How does a binder grip a surface that is mostly polar? This site on a Fic family protein from Bacteroidota mixes charged side chains and serines, which water already satisfies, with a loop carrying a few greasy groups. A partner has to repay the cost of pushing that water aside.

The target: MITLIQAEKIHNILIDSFGGTKGIRDQGGLMSALSRPFQTFEGSDLYITVIEKAAALIESLINKHPFIDGNKRTGYVLMRLLLLDNGRALFQVSNQPL

The starting binder, a nanobody: QVQLVESGGGLVQAGGSLRLSCAASGITSSIAIMGWYRQAPGKERELVAGIEVDYGKTYYADSVKGRFTISRDNAKNTVYLQMNSLKPEDTAVYYCAAQRKYSSTPDYWGQGTQVTVSS

Predicted complex (target, then binder):
């Protein structure tokens, strides 16, 4: 799972590289978007495949627009990280900051 | 910390319609899914419909697809169940439920409202 701290670090890097204004406009919306891919319902994952999880993530980031700028670019990078992390699920907990 | 209050139940003839409401109060920011469950006499409680609070995606039991519609009023923290083309087998106590973002099952339940469909 991508944490709020990880998402903010990536946003800052992308703003530094491509321009715009740093900052989270809606922290609750960001947390909602980051959690959606892993939501369960009726005892099962709502989004089962990594592709479904990635789609849920980027759709939610665009819907919530949680950063001041760079939401699409940040969303794309976070989606790519989620896709890459799926093949390394066994190590995801050991690599998490905080 | 979340309270759910249902309304709109009653007696209706087969083929008729009812609209249930569920008002949520308290600390609702942690809720990911709200929904309706029902329990008929002698049966286990079953899912009727659910909605993702922030994103509007809806889910329906097969027995109610095409007849029931779940919706939400974001401004009022209220979830609705529009029940059309009612059948006697829809007779049950209907419960509003709310599920937190990291939960697998509902965390909060309403008191229930009786729906009775006569032939």
């Amino acid at each position: 799972m991508i944490t709020l701290i990880q998402a903010e670090k990536i946003h800052n890097i992308l703003i530094d590289s491509f321009g715009g204004t740093k900052g989270i406009r809606d922290q609750g919306g960001l947390m909602s978007a980051l959690s959606r891919p892993f939501q369960t319902f009726e005892g099962s994952d709502l989004y089962i495949t990594v592709i479904e999880k990635a789609a849920a993530l980027i759709e939610s980031l665009i819907n919530k627009h949680p950063f001041i700028d760079g939401n699409k670019r940040t969303g794309y990078v976070l989606m790519r990280l989620l896709l890459l992390d799926n093949g390394r699920a066994l190590f995801q907990v050991s690599n998490q900051p905080l | 910390q979340v309270q759910l209050v249902e309304s709109g139940g009653g007696l209706v003839q087969a083929g008729g319609s009812l609209r249930l409401s569920c008002a949520a109060s308290g600390i609702t920011s942690s809720i990911a899914i709200m929904g309706w469950y029902r329990q008929a006499p002698g049966k286990e409680r079953e899912l009727v419909a659910g909605i993702e609070v922030d994103y509007g995606k809806t889910y329906y039991a097969d027995s109610v697809k095409g007849r029931f519609t779940i919706s939400r009023d974001n401004a009022k923290n209220t979830v609705y169940l529009q029940m059309n083309s009612l059948k006697p087998e829809d007779t049950a106590v209907y419960y509003c439920a709310a599920q937190r973002k990291y939960s697998s099952t509902p965390d909060y339940w309403g008191q229930g409202t009786q729906v009775t469909v006569s032939s």

Every structure and binding change here is computed from modelled interfaces, and none is measured. Numbering runs sequentially along each chain, with no antibody scheme. Swaps are always in the binder, and each variant is built on the best design so far, the parent.

## Variant 1: positions 29 and 101

Problem: Binder S29, in CDR1, has no steady contact, and K101, in CDR3, grazes target S32, S35 and Q39. How does S29Q+K101Y compare with the starting design?

Solution: It is predicted to outperform it, and becomes the parent. Y101 packs against target S32 and R36, while Q29 brushes target D26. A ring may suit the arginine's neighborhood better than another positive charge, though neither swap is tested alone.

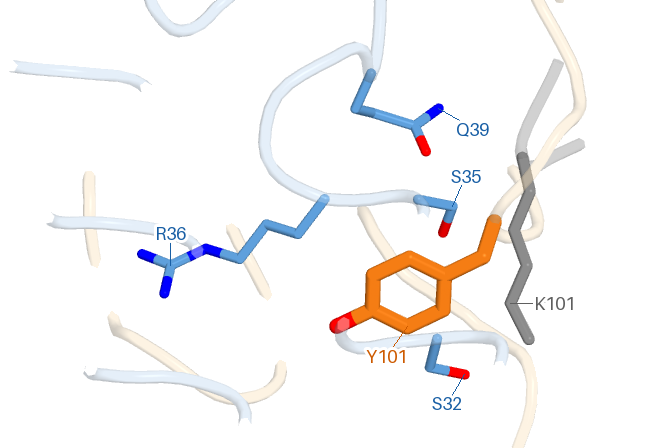
K101Y beside target S32, S35, R36 and Q39, with the old side chain gray, the new one orange and target residues blue. These views use one predicted model apiece and draw its polar contacts as dashes; the text goes by what most predictions agree on, which may be fewer bonds.

## Variant 2: CDR1 and position 55

Problem: Binder Q29 and A32 skim target D26 and Q39, and I33 rests on target F41. Y55, in CDR2, lies against target R36, E59, S60 and N63, hydrogen-bonding to S60. Will Q29K+A32N+I33T+Y55W engage the target more strongly?

Solution: No, far less strongly, by prediction. No reliable pose emerges, so the cause is hard to place.

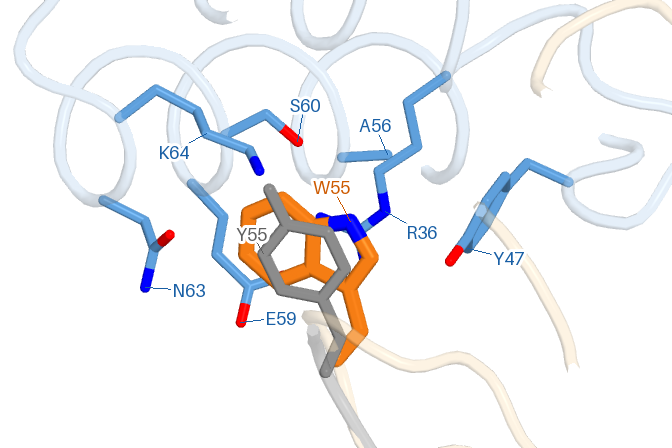
Y55W, overlaid on the parent's pose, near target R36, E59, S60 and N63.

## Variant 3: all three loops

Problem: Binder D54 forms a salt bridge with target K64, while Q29, A32 and S104 only graze target D26, Q39 and T40. Is Q29S+A32S+D54G+S104N a stronger binder?

Solution: No, it is predicted to be much weaker, with no trustworthy placement. Losing the charge pair is one plausible cause.

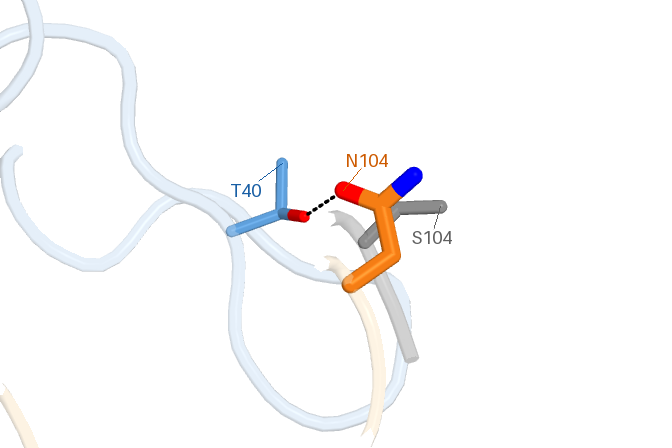
S104N beside target T40.

## Variant 4: positions 50 and 59

Problem: In CDR2, G50 sits just within reach of target F41, and Y59 packs against target F41 and L46. Is G50K+Y59L likely to make the binder stickier?

Solution: No, it is expected to be far less sticky. The binder docks differently, with K50 hydrogen-bonding to target S17 and both new residues near target F18. Lysine may not fit beside F41.

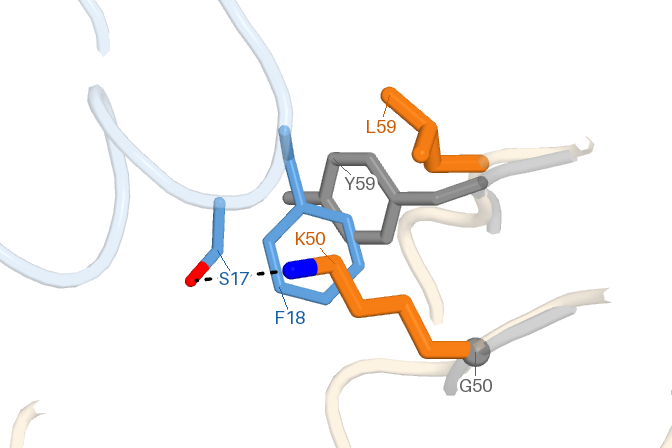
G50K+Y59L near target S17 and F18, with the parent overlaid on the variant's pose.

## Variant 5: position 54

Problem: Binder D54 pairs with target K64. Is the interaction likely to be reinforced by D54Y?

Solution: No, the model has it undermined. Y54 packs against K64 but cannot balance its charge, which probably explains the loss. Binder Y55 also leaves target E59 and N63.

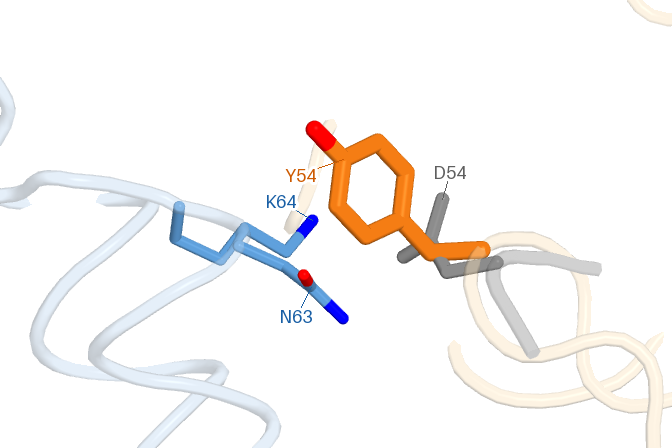
D54Y beside target N63 and K64.

## Variant 6: position 59 and CDR3

Problem: Binder Y59 covers target F41 and L46, and Y101 covers target S32 and R36. The backbone of S103 hydrogen-bonds to target Q39, and S104 skims target T40. How does Y59F+Y101N+S103A+S104E compare with the parent?

Solution: It is predicted to underperform badly. Without a credible pose, contacts cannot separate the four swaps.

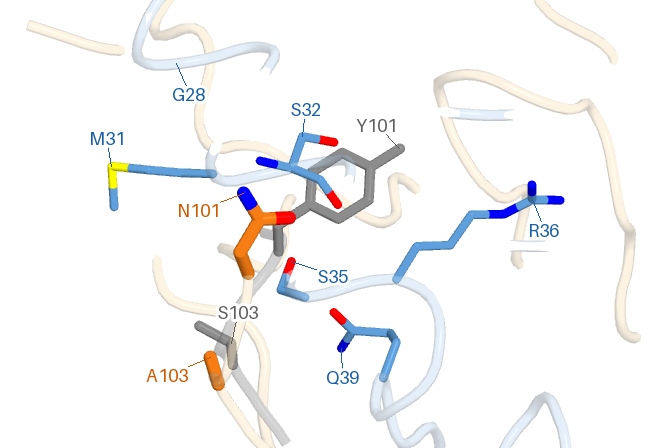
Y101N and S103A near target S32, S35, R36 and Q39.

## Variant 7: position 101

Problem: Binder Y101 lies against target S32 and R36. Will Y101N alone engage the target more strongly?

Solution: No, predicted binding falls steeply and the pose becomes uncertain. Asparagine probably covers too little of this helix. This swap could account for variant 6 by itself.

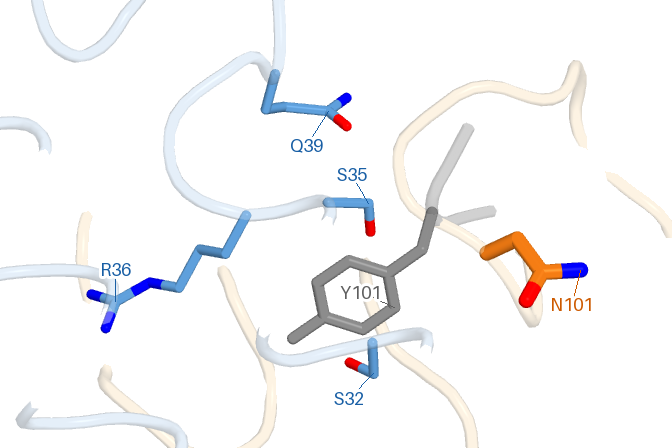
Y101N beside target S32, S35, R36 and Q39.

## Variant 8: a glycine and three tyrosines

Problem: Binder G50 borders target F41, Y55 spans target R36 to N63, and Y101 meets target S32 and R36. Y102 packs on target S35 and hydrogen-bonds to target Q39 and the M31 backbone. Is G50T+Y55R+Y101W+Y102F a stronger binder?

Solution: No, it is computed to be far weaker and finds no dependable pose. Arginine near target R36 and K64 may be repelled, but that is a guess.

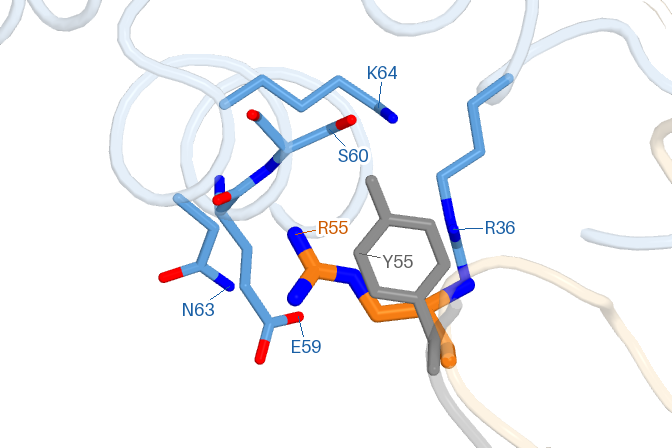
Y55R near target R36, E59 and K64.

## Variant 9: the CDR3 stretch

Problem: Binder Y101, Y102, S103 and S104 line the target from M31 to T40. Is Y101N+Y102N+S103T+S104T likely to make the binder stickier?

Solution: No, it is predicted to be less sticky. N101 hydrogen-bonds to target S32 but misses R36, and the backbone at 102 and 103 still holds target Q39. The drop is milder than with Y101N alone, so the neighboring swaps apparently compensate in part.

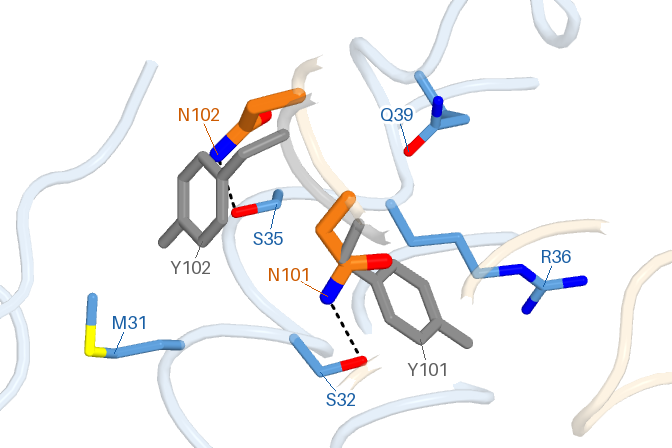
Y101N and Y102N near target M31, S32, S35 and Q39.

## Variant 10: positions 33 and 101

Problem: Binder I33 leans on target F41, and Y101 on target S32 and R36. Is the interaction likely to be reinforced by I33V+Y101G?

Solution: No, it is predicted to be severely undermined, with no settled pose. Both swaps remove packing surface, the likely cost.

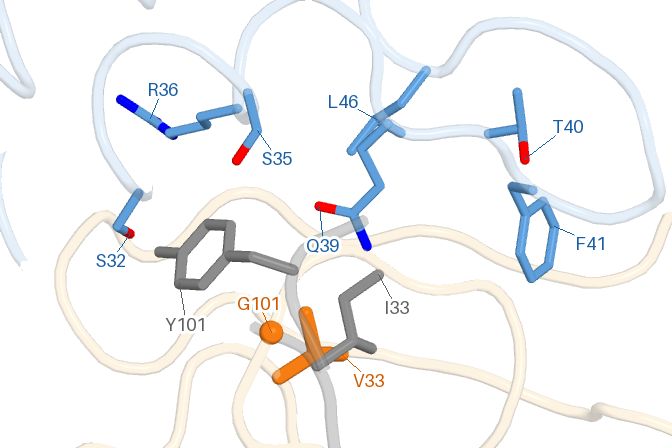
I33V+Y101G near target S32, R36 and F41.

## Variant 11: positions 52 and 57

Problem: Binder E52, in CDR2, forms a salt bridge with target R36, hydrogen-bonds to Y47 and packs against L46. Binder K57 brushes those last two. How does E52G+K57M compare with the parent?

Solution: It is expected to underperform by a wide margin, and cannot be placed reliably. Losing the glutamate's contacts seems the likelier cause.

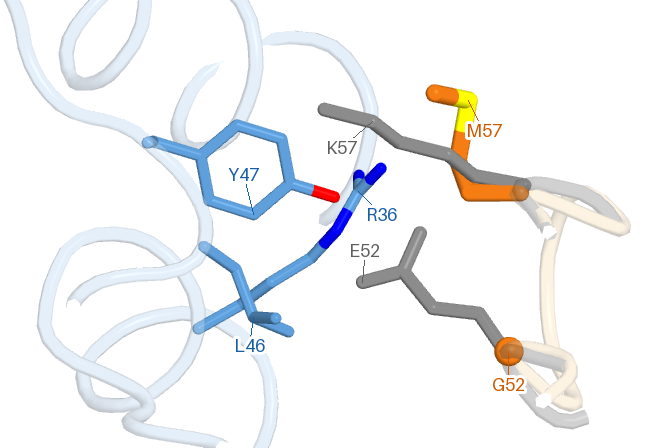
E52G+K57M, overlaid on the parent's pose, near target R36, L46 and Y47.

## Variant 12: three tyrosines and an arginine

Problem: Binder Y55 contacts the target around S60, Y59 at F41 and L46, and Y101 at S32 and R36. R100 grazes target Q39. Will Y55N+Y59D+R100Q+Y101L engage the target more strongly?

Solution: No, far less strongly in the model, which finds no convincing pose. Aspartate against greasy F41 and L46 is one suspect.

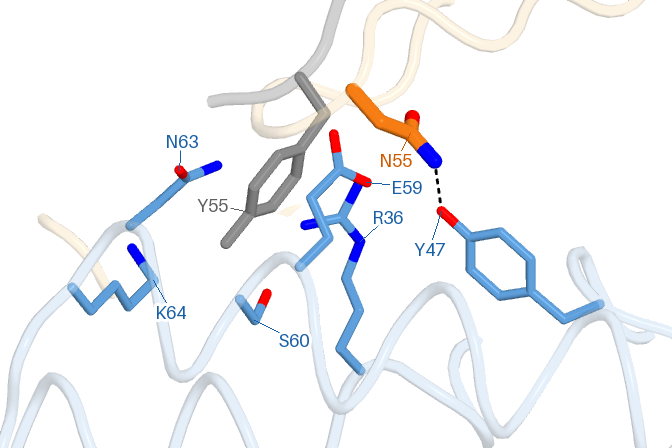
Y55N near target R36, E59, S60 and N63.

## Variant 13: positions 29, 32, 54 and 101

Problem: Binder Q29 and A32 lightly touch target D26 and Q39, D54 pairs with target K64, and Y101 meets target S32 and R36. Is Q29S+A32S+D54G+Y101F a stronger binder?

Solution: No, it is predicted to be much weaker, its pose unresolved. It shares three swaps with variant 3, so it says little about phenylalanine at 101.

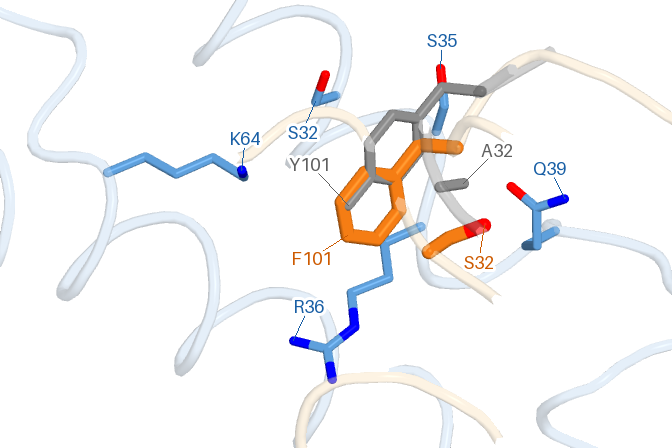
Y101F and A32S near target S32, R36 and Q39.

## Variant 14: position 103

Problem: Binder S103 hydrogen-bonds to target Q39 through its backbone. Is S103F likely to make the binder stickier?

Solution: No, it is expected to be far less sticky. F103 keeps that bond and reaches target M1, but the binder shifts, pulling its I33 off target F41 and its framework Y37 off target E42. The ring seems to gain a contact at the expense of the overall fit.

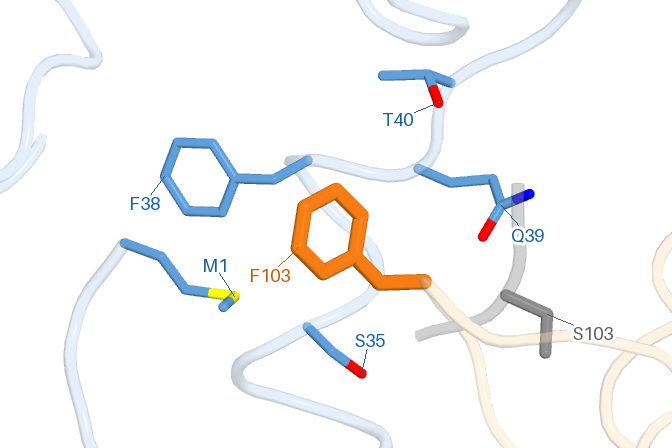
S103F near target M1, S35 and Q39.

## Variant 15: CDR2 and position 102

Problem: Binder G50 and Y59 face target F41, Y55 bonds to target S60, and Y102 contacts target M31, S35 and Q39. Is the interaction likely to be reinforced by G50T+Y55D+Y59N+Y102L?

Solution: No, it is computed to be heavily undermined, with no reliable pose. As in variant 4, both 50 and 59 change, which may spoil the fit around F41.

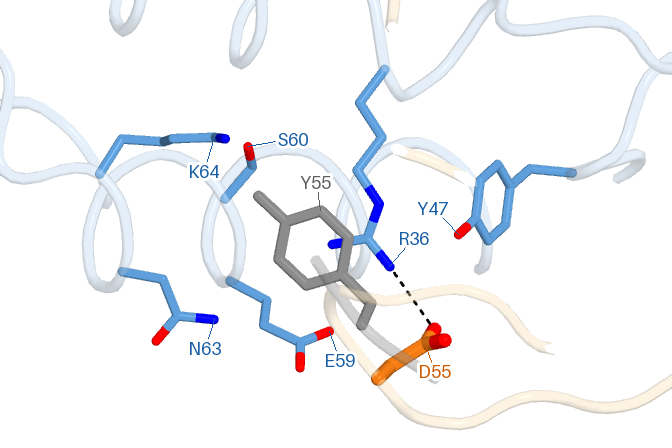
Y55D near target R36, E59, S60 and K64.

## Variant 16: four polar residues

Problem: Binder Q29 skims target D26, E52 and K57 face target L46 and Y47, and E52 also pairs with target R36. Q99 hydrogen-bonds to the backbone of target T40. How does Q29Y+E52V+K57W+Q99L compare with the parent?

Solution: It is predicted to fall far short, without a believable pose. Valine and leucine cannot replace those polar bonds, a likely penalty.

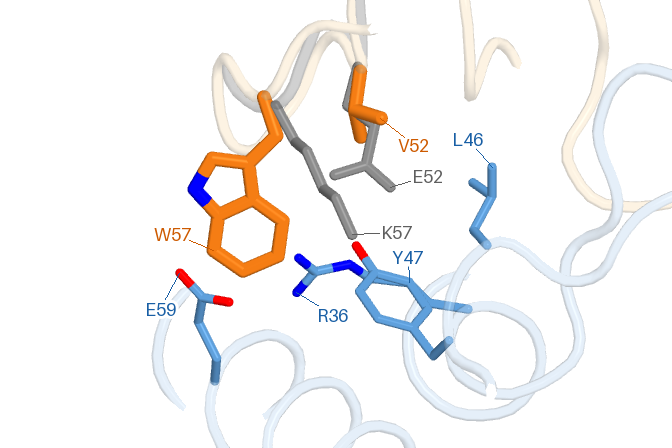
E52V and K57W, overlaid on the parent's pose, near target R36, L46 and Y47.

## Variant 17: position 32

Problem: Binder A32 just reaches target Q39. Will A32E engage the target more strongly?

Solution: No, less strongly, by prediction, although E32 gains a hydrogen bond to target S32. That bond may not repay stripping water from a carboxylate.

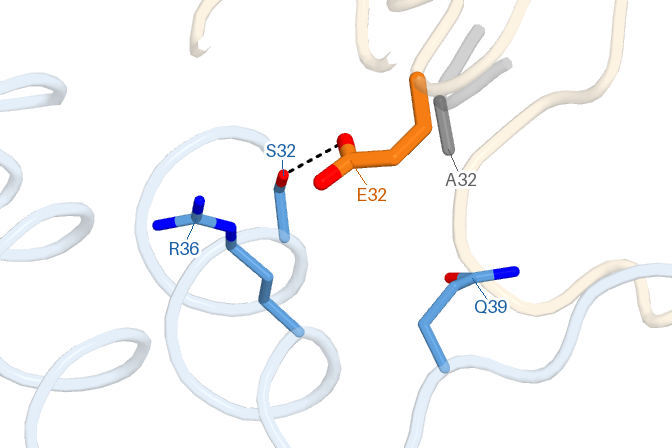
A32E near target S32, R36 and Q39.

## Variant 18: position 102

Problem: Binder Y102 packs against target S35 and hydrogen-bonds to target Q39 and the M31 backbone. Is Y102S a stronger binder?

Solution: Yes, it is predicted to be stronger, and becomes the parent. S102 only brushes target S35 and Q39, so the contacts do not explain the gain. Perhaps the smaller residue lets CDR3 settle more comfortably.

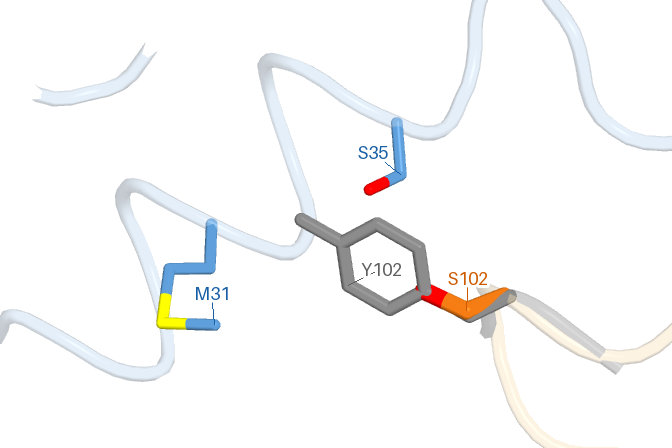
Y102S beside target M31 and S35.

## Variant 19: positions 30, 32, 55 and 104

Problem: Binder S30 has no steady contact, A32 and S104 graze target Q39 and T40, and Y55 lies against target R36, E59, S60 and N63. Is S30T+A32V+Y55G+S104G likely to make the binder stickier?

Solution: Yes, it is predicted to be far stickier, and all four swaps are kept. T30 packs against target G28 and V32 against target Q39, while both glycines make only glancing contact. Binder Q29 now hydrogen-bonds to target D26, S32 and the K64 backbone, though Y101 leaves target R36. Removing the ring at 55 may let CDR1 move closer, but no swap can be credited individually.

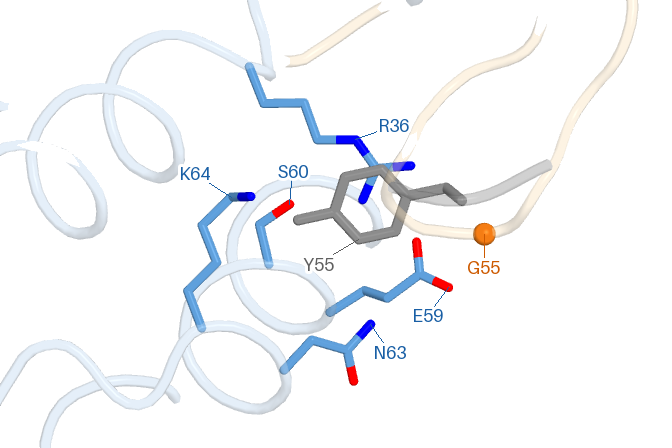
Y55G near target R36, E59, S60 and K64.

## What this target wants

The best design is variant 19, carrying S29Q+S30T+A32V+Y55G+K101Y+Y102S+S104G. It has a confidently modelled interface and is predicted to bind far better than the start.

Its sequence: QVQLVESGGGLVQAGGSLRLSCAASGITQTIVIMGWYRQAPGKERELVAGIEVDGGKTYYADSVKGRFTISRDNAKNTVYLQMNSLKPEDTAVYYCAAQRYSSGTPDYWGQGTQVTVSS

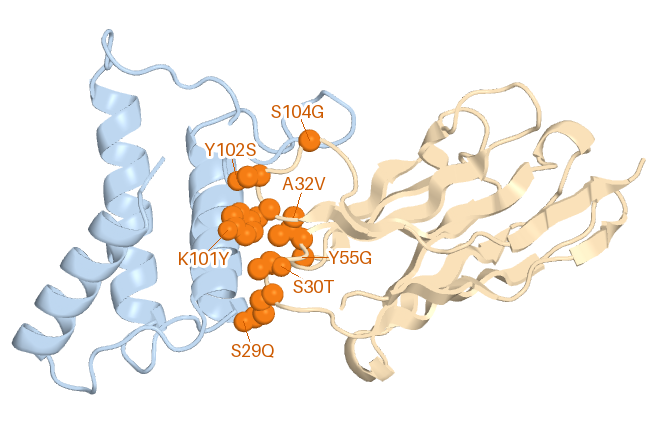
The final complex, with the target pale blue, the binder pale orange and side chains that differ from the start as orange spheres.

The predictions favor acidic residues at binder 52 and 54, facing target R36 and K64, and tyrosine at 101 against the target helix at M31, S32 and S35. Single swaps support 54 and 101, while the evidence for 52 comes from combinations.

The best model surrounds target F41 with the binder's hydrophobic I33, L47 and Y59, with glycine retained at 50. Binder Y37 hydrogen-bonds to target E42 and Q99 to the T40 backbone, though Y37 and L47 are never varied. Small residues suit 102 and 103, whose backbone holds target Q39. Glutamine at 29, threonine at 30, valine at 32 and glycines at 55 and 104 are favored as a group.

The predictions argue against giving up either salt bridge, shrinking 101, placing a ring at 103 or putting glutamate at 32. They also warn against judging a residue by its contacts alone, since the best design does without two well-connected tyrosines, at 55 and 102.